Reshaping an antibody Fv against an Immunity protein 40 domain

The target is an Immunity protein 40 domain-containing protein from Actinomycetes, and the binder is an antibody Fv, a heavy-chain and a light-chain variable domain. Structures and outcomes alike are computed; nothing here has been tested at the bench. Residues are numbered sequentially along each chain as shown, not by an antibody numbering scheme.

Target sequence: MTVTDLSFLQPDLQSGARCDPNGEVSWPASQASAVIEALAGSGRLILGLDIRDYQSDGTFIEVPRWSYTGSDVQEACSIALAVLSHGDLPGEWVLVTW

Starting design: VH: QVQLQQSGAELVRPGTSVKISCKASGYNFDDIAMGWVKQRPGHGLEWIGDIYIDVNYKNYNEKFKGKATLTADTSSSTAYMQLSSLTSEDSAVYFCATTKKGKSYWGQGTTLTVSS VL: DIQMTQSSSSFSVSLGDRTTITCKASEDIYKYLAWFQQKPGNAPRLLISGGGNLETGVPSRFSGSGSGKDYTLSITSLQTEDVATYYCQQDYLLPYTFGGGTKLEIK

Predicted complex (target, then binder):
Amino acid sequence: MTVTDLSFLQPDLQSGARCDPNGEVSWPASQASAVIEALAGSGRLILGLDIRDYQSDGTFIEVPRWSYTGSDVQEACSIALAVLSHGDLPGEWVLVTW
Amino acid sequence: QVQLQQSGAELVRPGTSVKISCKASGYNFDDIAMGWVKQRPGHGLEWIGDIYIDVNYKNYNEKFKGKATLTADTSSSTAYMQLSSLTSEDSAVYFCATTKKGKSYWGQGTTLTVSS
Amino acid sequence: DIQMTQSSSSFSVSLGDRTTITCKASEDIYKYLAWFQQKPGNAPRLLISGGGNLETGVPSRFSGSGSGKDYTLSITSLQTEDVATYYCQQDYLLPYTFGGGTKLEIK
Repeated sequence: MTVTDLSFLQPDLQSGARCDPNGEVSWPASQASAVIEALAGSGRLILGLDIRDYQSDGTFIEVPRWSYTGSDVQEACSIALAVLSHGDLPGEWVLVTW
Repeated sequence: QVQLQQSGAELVRPGTSVKISCKASGYNFDDIAMGWVKQRPGHGLEWIGDIYIDVNYKNYNEKFKGKATLTADTSSSTAYMQLSSLTSEDSAVYFCATTKKGKSYWGQGTTLTVSS
Repeated sequence: DIQMTQSSSSFSVSLGDRTTITCKASEDIYKYLAWFQQKPGNAPRLLISGGGNLETGVPSRFSGSGSGKDYTLSITSLQTEDVATYYCQQDYLLPYTFGGGTKLEIK
């Protein structure tokens, strides 16, 4: 079981996180933009956004949406925010990778 | 509410290029991911790609890479699709489309005829 | 790419009848499926998203169902304004793809 350090986030973003056993972290869609901004503000390079559709049996469906292949923290942040806000993707949970 | 108005019909010769415009109104153009769709009789609908206007981020269907180039001009609230090296296969109706707050908005379509 | 197949290209239906239109995906699309209606000379109109979510302003005689690879659009009590071509589209994976369309005619 891998535990990802979220201590750099505000308490509501820590408590909103869903931590999967492999260390991946998802947030409710309503919190995702704040997480993206906090990651970039702390100098962390955002690498991707996916929709994660959690099932009642504890499994999930991964819905791939976006990945970043550059190295610019602010560019990744700007595109991630645009993908989140302008993409019309049905889903309650957003997987954020960094 | 978003309204999308496309440029008029085009009749062009093979080997040339054309640029189709899609002007948005009734919404902040910066907040639009503008998609483009091709429709040929007998071939249905094909998704060409989209552009996230505010960050100039683009996705293309691999089939249309090298054929279509998506751009936007925020000062005129207009998205563009350029089609290059035109052939008769490019004769179609082309739509711009976007989704906002769960509603789908489409331009009226632009008919392109490529005739020798 | 995910292929979307609508097995019937057209068929005639009587007013007031129930009609179903089918759409099959080449792989599981997990209900990431939309239905569009298109009348001649017009752009497509979104009817249903997410496999079964009826869009605002669409009459309740339209419904969508299905899962996995197999999806259905149902129209109960067919009306004259329902004469159109109907397309399914998957939005699970890029590139998004459409079915070939099913044209409904009144007879």

In the modelled complex, the heavy chain covers a target helix and the turn after it. In CDR-H1, the backbone of D31 hydrogen-bonds to the target's H86, and D31 and A33 both pack against that histidine. In CDR-H2, Y52 rests on the target's A82, V83 and H86, V55 on S78, I79 and A82, and Y57 on W66 and I79. The light chain covers a neighboring strand and loop. Y30 packs on the target's I61, and Y32 on V63 and P90. In CDR-L3, the side chain of Y92 hydrogen-bonds to the backbone of the target's E62 and packs on V63, the backbones of D91 and Y92 bond to R65, and L93 lies against P64. This design is the first running best.

The first candidate carries heavy-chain D54M + V55M, side by side in CDR-H2. With both installed, the model expects a far inferior binder, so the running best stands. D54 only grazes the target's A82 and H86, and M54 finds no steady partner. V55 leaves S78, I79 and A82, and M55 lies on I61 and V63 instead, in a differently placed complex. Methionine is longer than valine, and the small patch on the helix may not accommodate it.

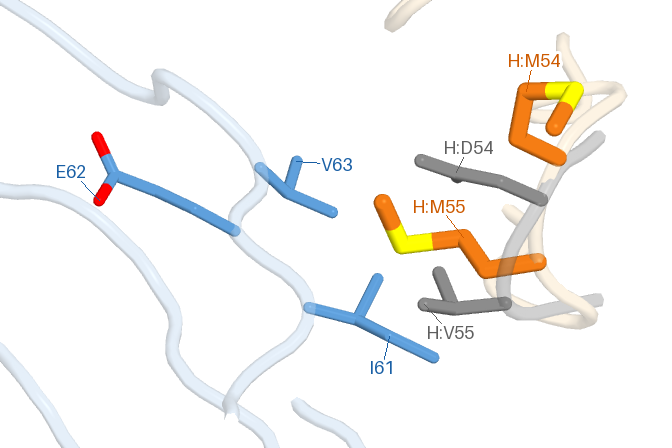
Heavy-chain D54M and V55M, old side chains gray and new ones orange, near the target's I61, E62 and V63 in blue. Only one of the repeated predictions is pictured each time, with dashes for its possible hydrogen bonds; the description keeps to bonds found in a majority of the models.

Next comes heavy-chain T99N + light-chain Y92V, in CDR-H3 and CDR-L3. Scored against the running best, its predicted binding is judged far worse, and neither mutation is kept. T99 has only a slight contact with the target's H86, which N99 lacks. V92 still packs on V63 but gives up the hydrogen bonds to E62 and R65, while light-chain Y30 gains contact with V63. Valine has no polar group in its side chain, so the lost bond to E62 is a plausible cause.

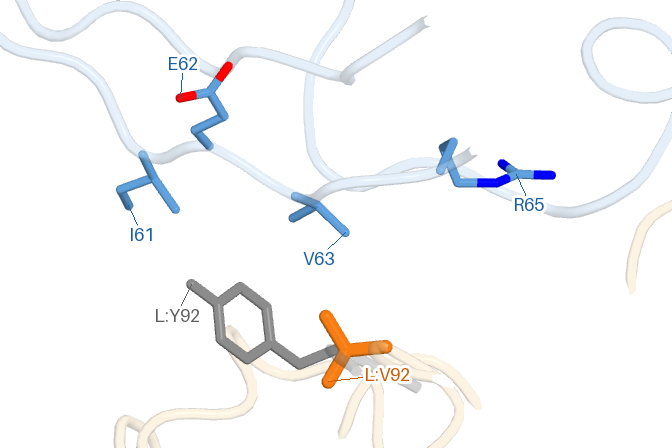
Light-chain Y92V beside the target's I61, E62, V63 and R65.

Heavy-chain D30S + V55I pairs a CDR-H1 residue with no steady target contact and the CDR-H2 valine on the helix. The entry lists the predicted effect on binding as strongly unfavorable, and the running best is unchanged. The model gives no trustworthy placement for this candidate, so new contacts cannot be read. Isoleucine is nonpolar like valine but larger, which may again point to limited room beside S78, I79 and A82, though D30S could contribute.

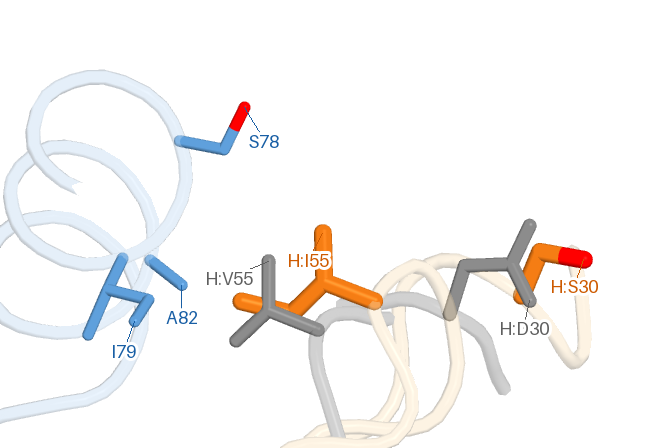
Heavy-chain D30S and V55I near the target's S78, I79 and A82.

Heavy-chain I32N + light-chain Y92M follows. With these installed, the binder is predicted to prove far inferior, and both are dropped. I32 brushes the target's H86, whereas N32 has no steady contact, and neighboring A33 loses its packing on that histidine. M92 keeps its packing on V63 and its backbone bond to R65, but not the side-chain bond to E62. Methionine is nonpolar, so it probably cannot replace what the tyrosine hydroxyl offers there.

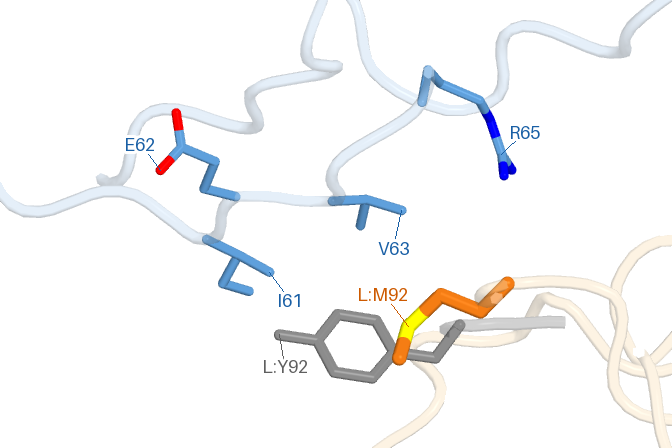
Light-chain Y92M and the target's I61, E62, V63 and R65.

Heavy-chain Y57F + light-chain Y30L alters two tyrosines, one in CDR-H2 and one in CDR-L1. The candidate is scored against the running best, and its modelled binding is judged far worse; the original tyrosines remain. F57 packs on the target's W66 and I79 as before and also reaches V83, while L30 stays on I61. The backbone bond from D31 to H86 disappears. With the packing at both sites preserved, the contacts do not explain so large a drop.

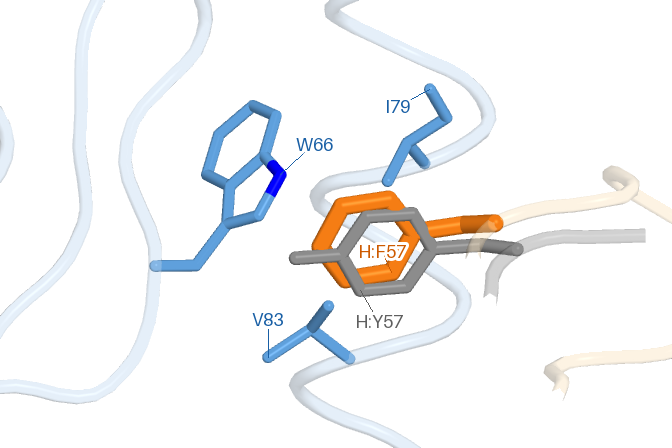
Heavy-chain Y57F near the target's W66, I79 and V83.

Heavy-chain Y57W + light-chain Y32F keeps both positions aromatic. The entry lists the expected effect on binding as strongly unfavorable, so the running best holds. W57 covers the target's W66 and I79 and adds V83; F32 stays on V63 and P90 and adds R65. Contact broadens at both sites, yet the prediction falls sharply. The contacts offer no explanation, and the pairing does not show which mutation is responsible.

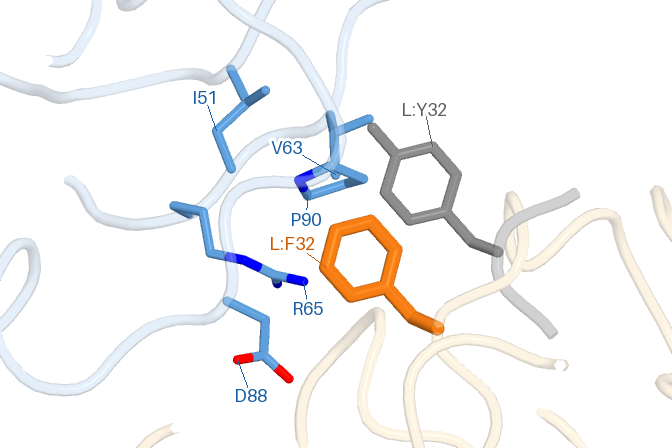
Light-chain Y32F among the target's I51, V63, R65, D88 and P90.

Heavy-chain I32Q + light-chain L93Y is the next candidate. With it installed, the antibody is predicted to prove an equivalent binder, and the running best is retained. Q32 touches the target's H86 as lightly as I32 does, and Y93 packs on P64 just as L93 does. A33 loses its packing on H86, apparently at little cost. An aromatic side chain seems able to do leucine's work against the proline.

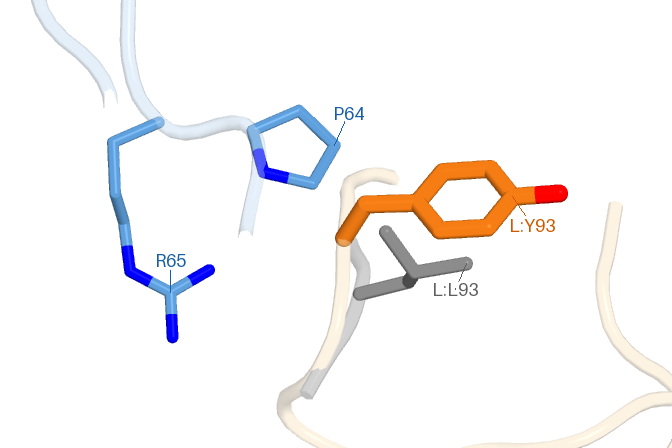
Light-chain L93Y against the target's P64 and R65.

Heavy-chain D54A + T99S trims one side chain in CDR-H2 and another in CDR-H3. Scored against the running best, its predicted binding is judged equivalent, and the running best is not replaced. A54 gives up the faint contact D54 has with the target's A82 and H86. At position 99, a marginal touch on H86 becomes a backbone hydrogen bond. The small loss and the small gain may offset each other.

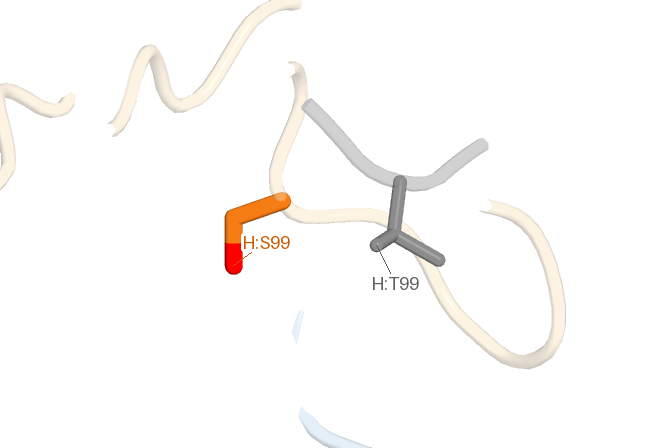
Heavy-chain T99S in its modelled surroundings, with no target residue close enough to be drawn.

Heavy-chain I32Q + light-chain Y92W brings back a mutation already seen, now beside a new one. The entry lists the predicted effect on binding as strongly unfavorable; Y92 and I32 stay. No reliable placement emerges, so the fate of Y92's bonds to the target's E62 and R65 is unknown. Because I32Q is tolerated alongside L93Y, suspicion falls on Y92W. Tryptophan is aromatic, but it is bulkier than tyrosine and lacks the hydroxyl.

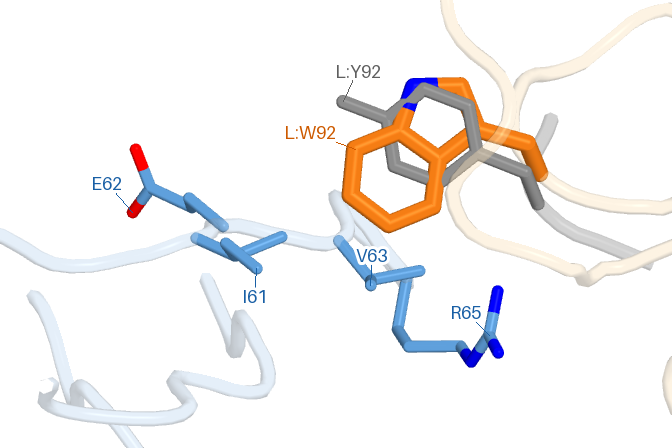
Light-chain Y92W near the target's I61, E62, V63 and R65.

Heavy-chain D54Y + light-chain Y30M comes next. With the pair installed, the binder is expected to prove inferior, by a plain rather than a large margin, and the running best stands. Y54 has no steady target contact. M30 still packs on the target's I61, and T99 gains a backbone bond to H86, which evidently does not compensate. Methionine, like the leucine tried earlier at position 30, lacks an aromatic ring, which may matter against I61.

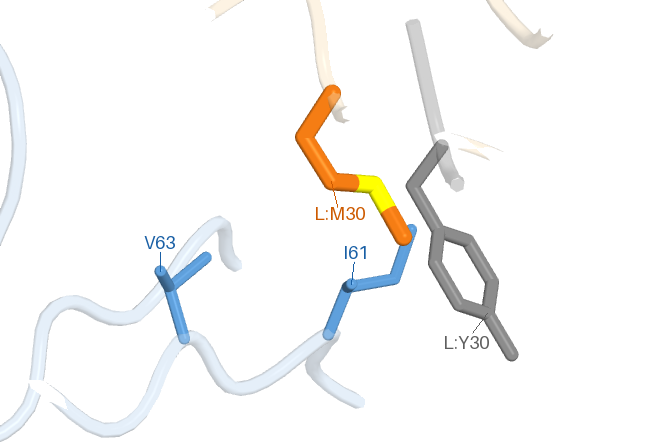
Light-chain Y30M beside the target's I61 and V63.

Light-chain D91Y + L93P changes two positions in CDR-L3. The candidate is scored against the running best, and its modelled binding is judged far worse, so neither mutation is carried forward. Y91 keeps the backbone bond to the target's R65, which does not depend on the aspartate side chain. P93 loses the packing on P64. Proline is smaller than leucine and may not reach, though D91Y cannot be excluded as a contributor.

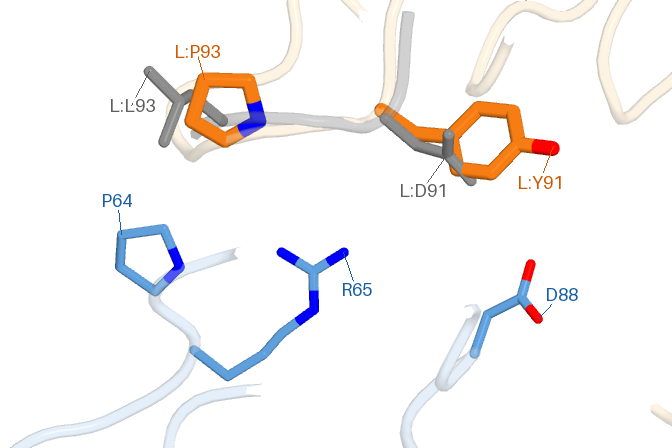
Light-chain D91Y and L93P near the target's P64, R65 and D88.

Heavy-chain A33V + D54Q works on the surface facing the helix end. The entry lists the predicted effect on binding as favorable, and the pair becomes the running best. V33 packs on the target's H86 as A33 does, and Q54 still grazes A82 but not H86. The backbone bond from D31 to H86 is lost, as it is with Y57F + Y30L, so that loss alone does not doom a candidate. Valine's larger nonpolar surface against H86 may help, but the two mutations are not separated.

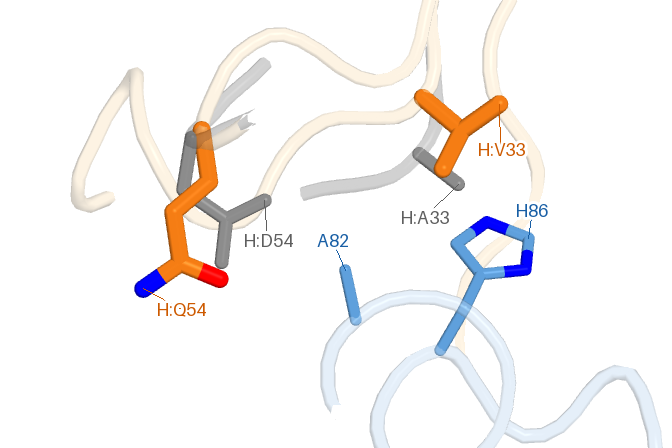
Heavy-chain A33V and D54Q near the target's A82 and H86.

Heavy-chain V33M + Y57K builds on that design. With these installed, the model expects a far inferior binder, and V33 and Y57 are retained. No dependable placement is available to show what M33 and K57 touch. In the running best, V33 packs on the target's H86, and Y57 on W66 and I79. Lysine puts a charge where an aromatic ring meets nonpolar side chains, a likely mismatch, although V33M may also contribute.

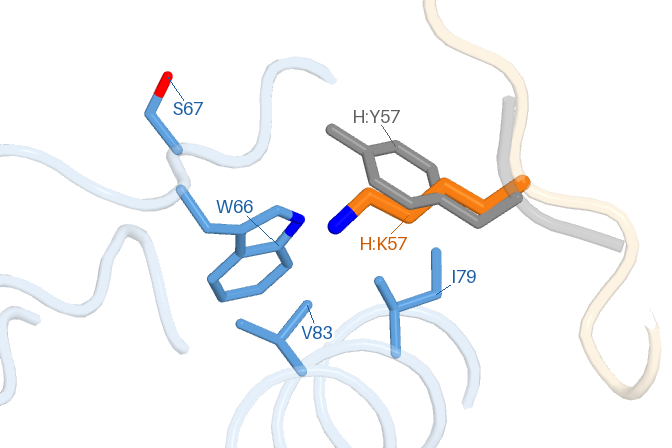
Heavy-chain Y57K, laid onto the earlier pose, near the target's W66, S67, I79 and V83.

Heavy-chain Y52T + Y57R replaces both CDR-H2 tyrosines. Scored against the running best, its predicted binding is judged far worse, and the tyrosines stay. Again the model commits to no clear arrangement. At stake are Y52's packing on the target's A82, V83 and H86, and Y57's on W66 and I79. Threonine is much smaller than tyrosine and arginine is charged, so aromatic cover is probably lost at both places; their shares cannot be divided.

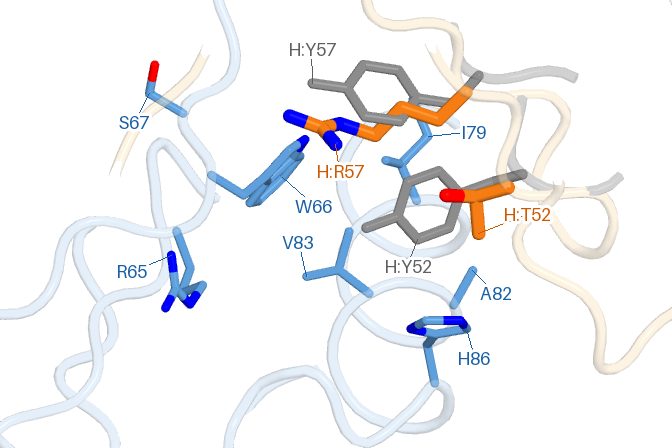
Heavy-chain Y52T and Y57R, laid onto the earlier pose, near the target's R65, W66, S67, I79, A82, V83 and H86.

Light-chain L93K + Y96W returns to CDR-L3. The entry lists the expected effect on binding as favorable, and both mutations join the running best. K93 packs on the target's P64, as L93 does, and W96 makes the same marginal contact with R65 as Y96. The listed contacts are unchanged, so they do not account for the improvement or show which mutation brings it.

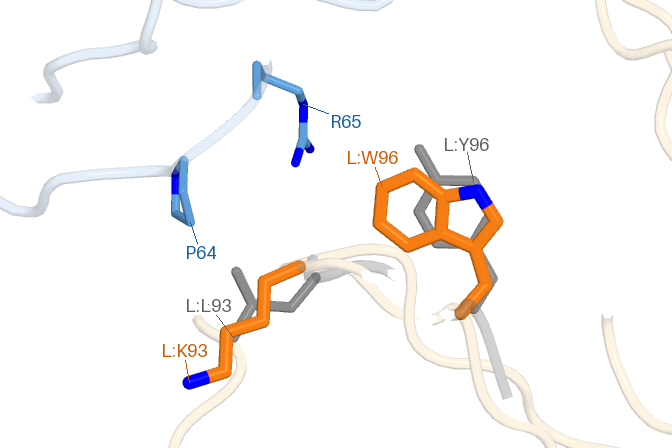
Light-chain L93K and Y96W near the target's P64 and R65.

Heavy-chain K100G + S104A simplifies CDR-H3 at two positions without steady target contacts. With both installed, the antibody is predicted to prove a superior binder, and it becomes the running best. G100 lightly meets the target's H86, G87 and D88, while A104 still touches nothing. Elsewhere, D31 packs on H86, Y52 reaches G87, and Q54 gains a hydrogen bond to H86. Removing lysine's bulk may allow a closer fit, though S104A is not ruled out as a contributor.

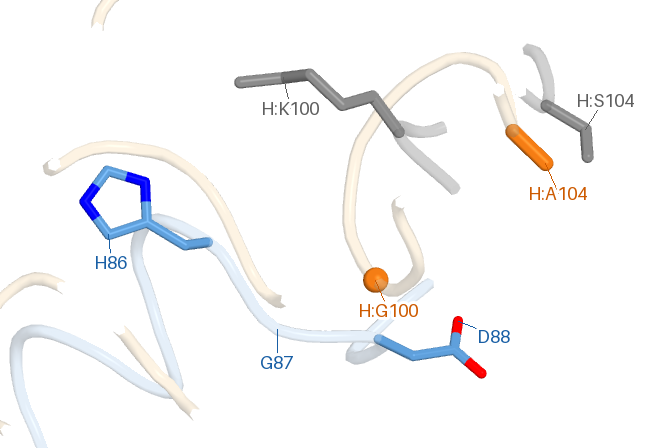
Heavy-chain K100G and S104A near the target's H86, G87 and D88.

Heavy-chain D31G + light-chain Y32F is tried on this design. Scored against the running best, its modelled binding is judged equivalent, so D31 and Y32 remain. G31 loses the side-chain packing on the target's H86 but keeps the backbone hydrogen bond. F32 stays on V63 and adds P90. The phenylalanine evidently manages without tyrosine's hydroxyl in this setting, which shifts some suspicion for the earlier Y57W + Y32F result onto Y57W.

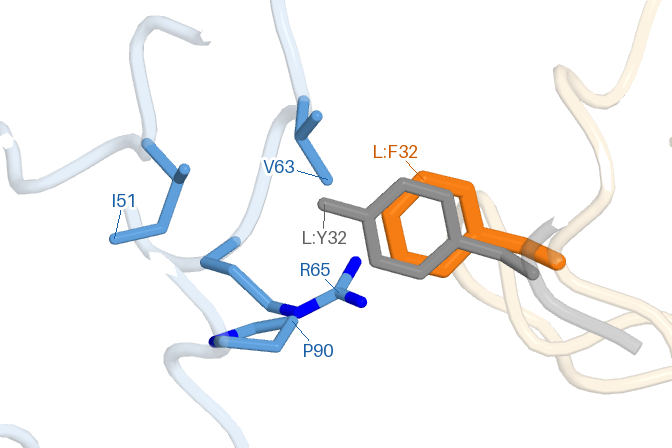
Light-chain Y32F near the target's I51, V63, R65 and P90.

The overall best is therefore the design carrying heavy-chain A33V, D54Q, K100G and S104A with light-chain L93K and Y96W. It is predicted to bind far better than the starting design.

Final design: VH: QVQLQQSGAELVRPGTSVKISCKASGYNFDDIVMGWVKQRPGHGLEWIGDIYIQVNYKNYNEKFKGKATLTADTSSSTAYMQLSSLTSEDSAVYFCATTGKGKAYWGQGTTLTVSS VL: DIQMTQSSSSFSVSLGDRTTITCKASEDIYKYLAWFQQKPGNAPRLLISGGGNLETGVPSRFSGSGSGKDYTLSITSLQTEDVATYYCQQDYKLPWTFGGGTKLEIK

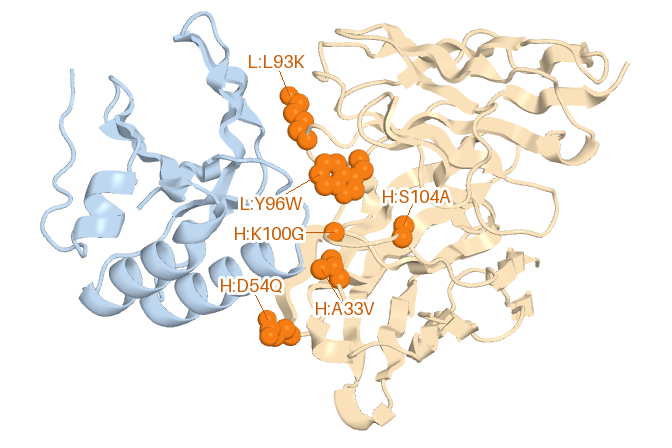
The whole final complex, target pale blue and binder pale orange, with the side chains that differ from the start shown as orange spheres.

For this target, the predictions favor a heavy chain that lays nonpolar and aromatic side chains on the helix. V55 fits against S78, I79 and A82, and both larger replacements tried there accompany large losses. Tyrosine is favored at 57, against W66 and I79: phenylalanine, tryptophan, lysine and arginine all appear in far weaker candidates, though always with a partner mutation. Y52 also looks worth keeping, on the evidence of one double mutation. Around H86, valine at 33 and glutamine at 54 are favored as a pair. Alanine at 54 appears tolerable, while methionine and tyrosine there come with losses. At 31, the backbone bond seems to matter more than the side chain. In CDR-H3, glycine at 100 is favored together with alanine at 104.

On the light chain, Y92 is the clearest requirement: it packs on V63 and bonds to E62, and valine, methionine and tryptophan all fail to replace it in the predictions. An aromatic residue is favored at 30 against I61, and at 32 against V63, where phenylalanine can serve. Position 93 needs a side chain that reaches P64; lysine is favored alongside W96, tyrosine is tolerated, and proline is best avoided. The main cautions are extra bulk at heavy-chain 55, charge at heavy-chain 57, and loss of the tyrosine at light-chain 92.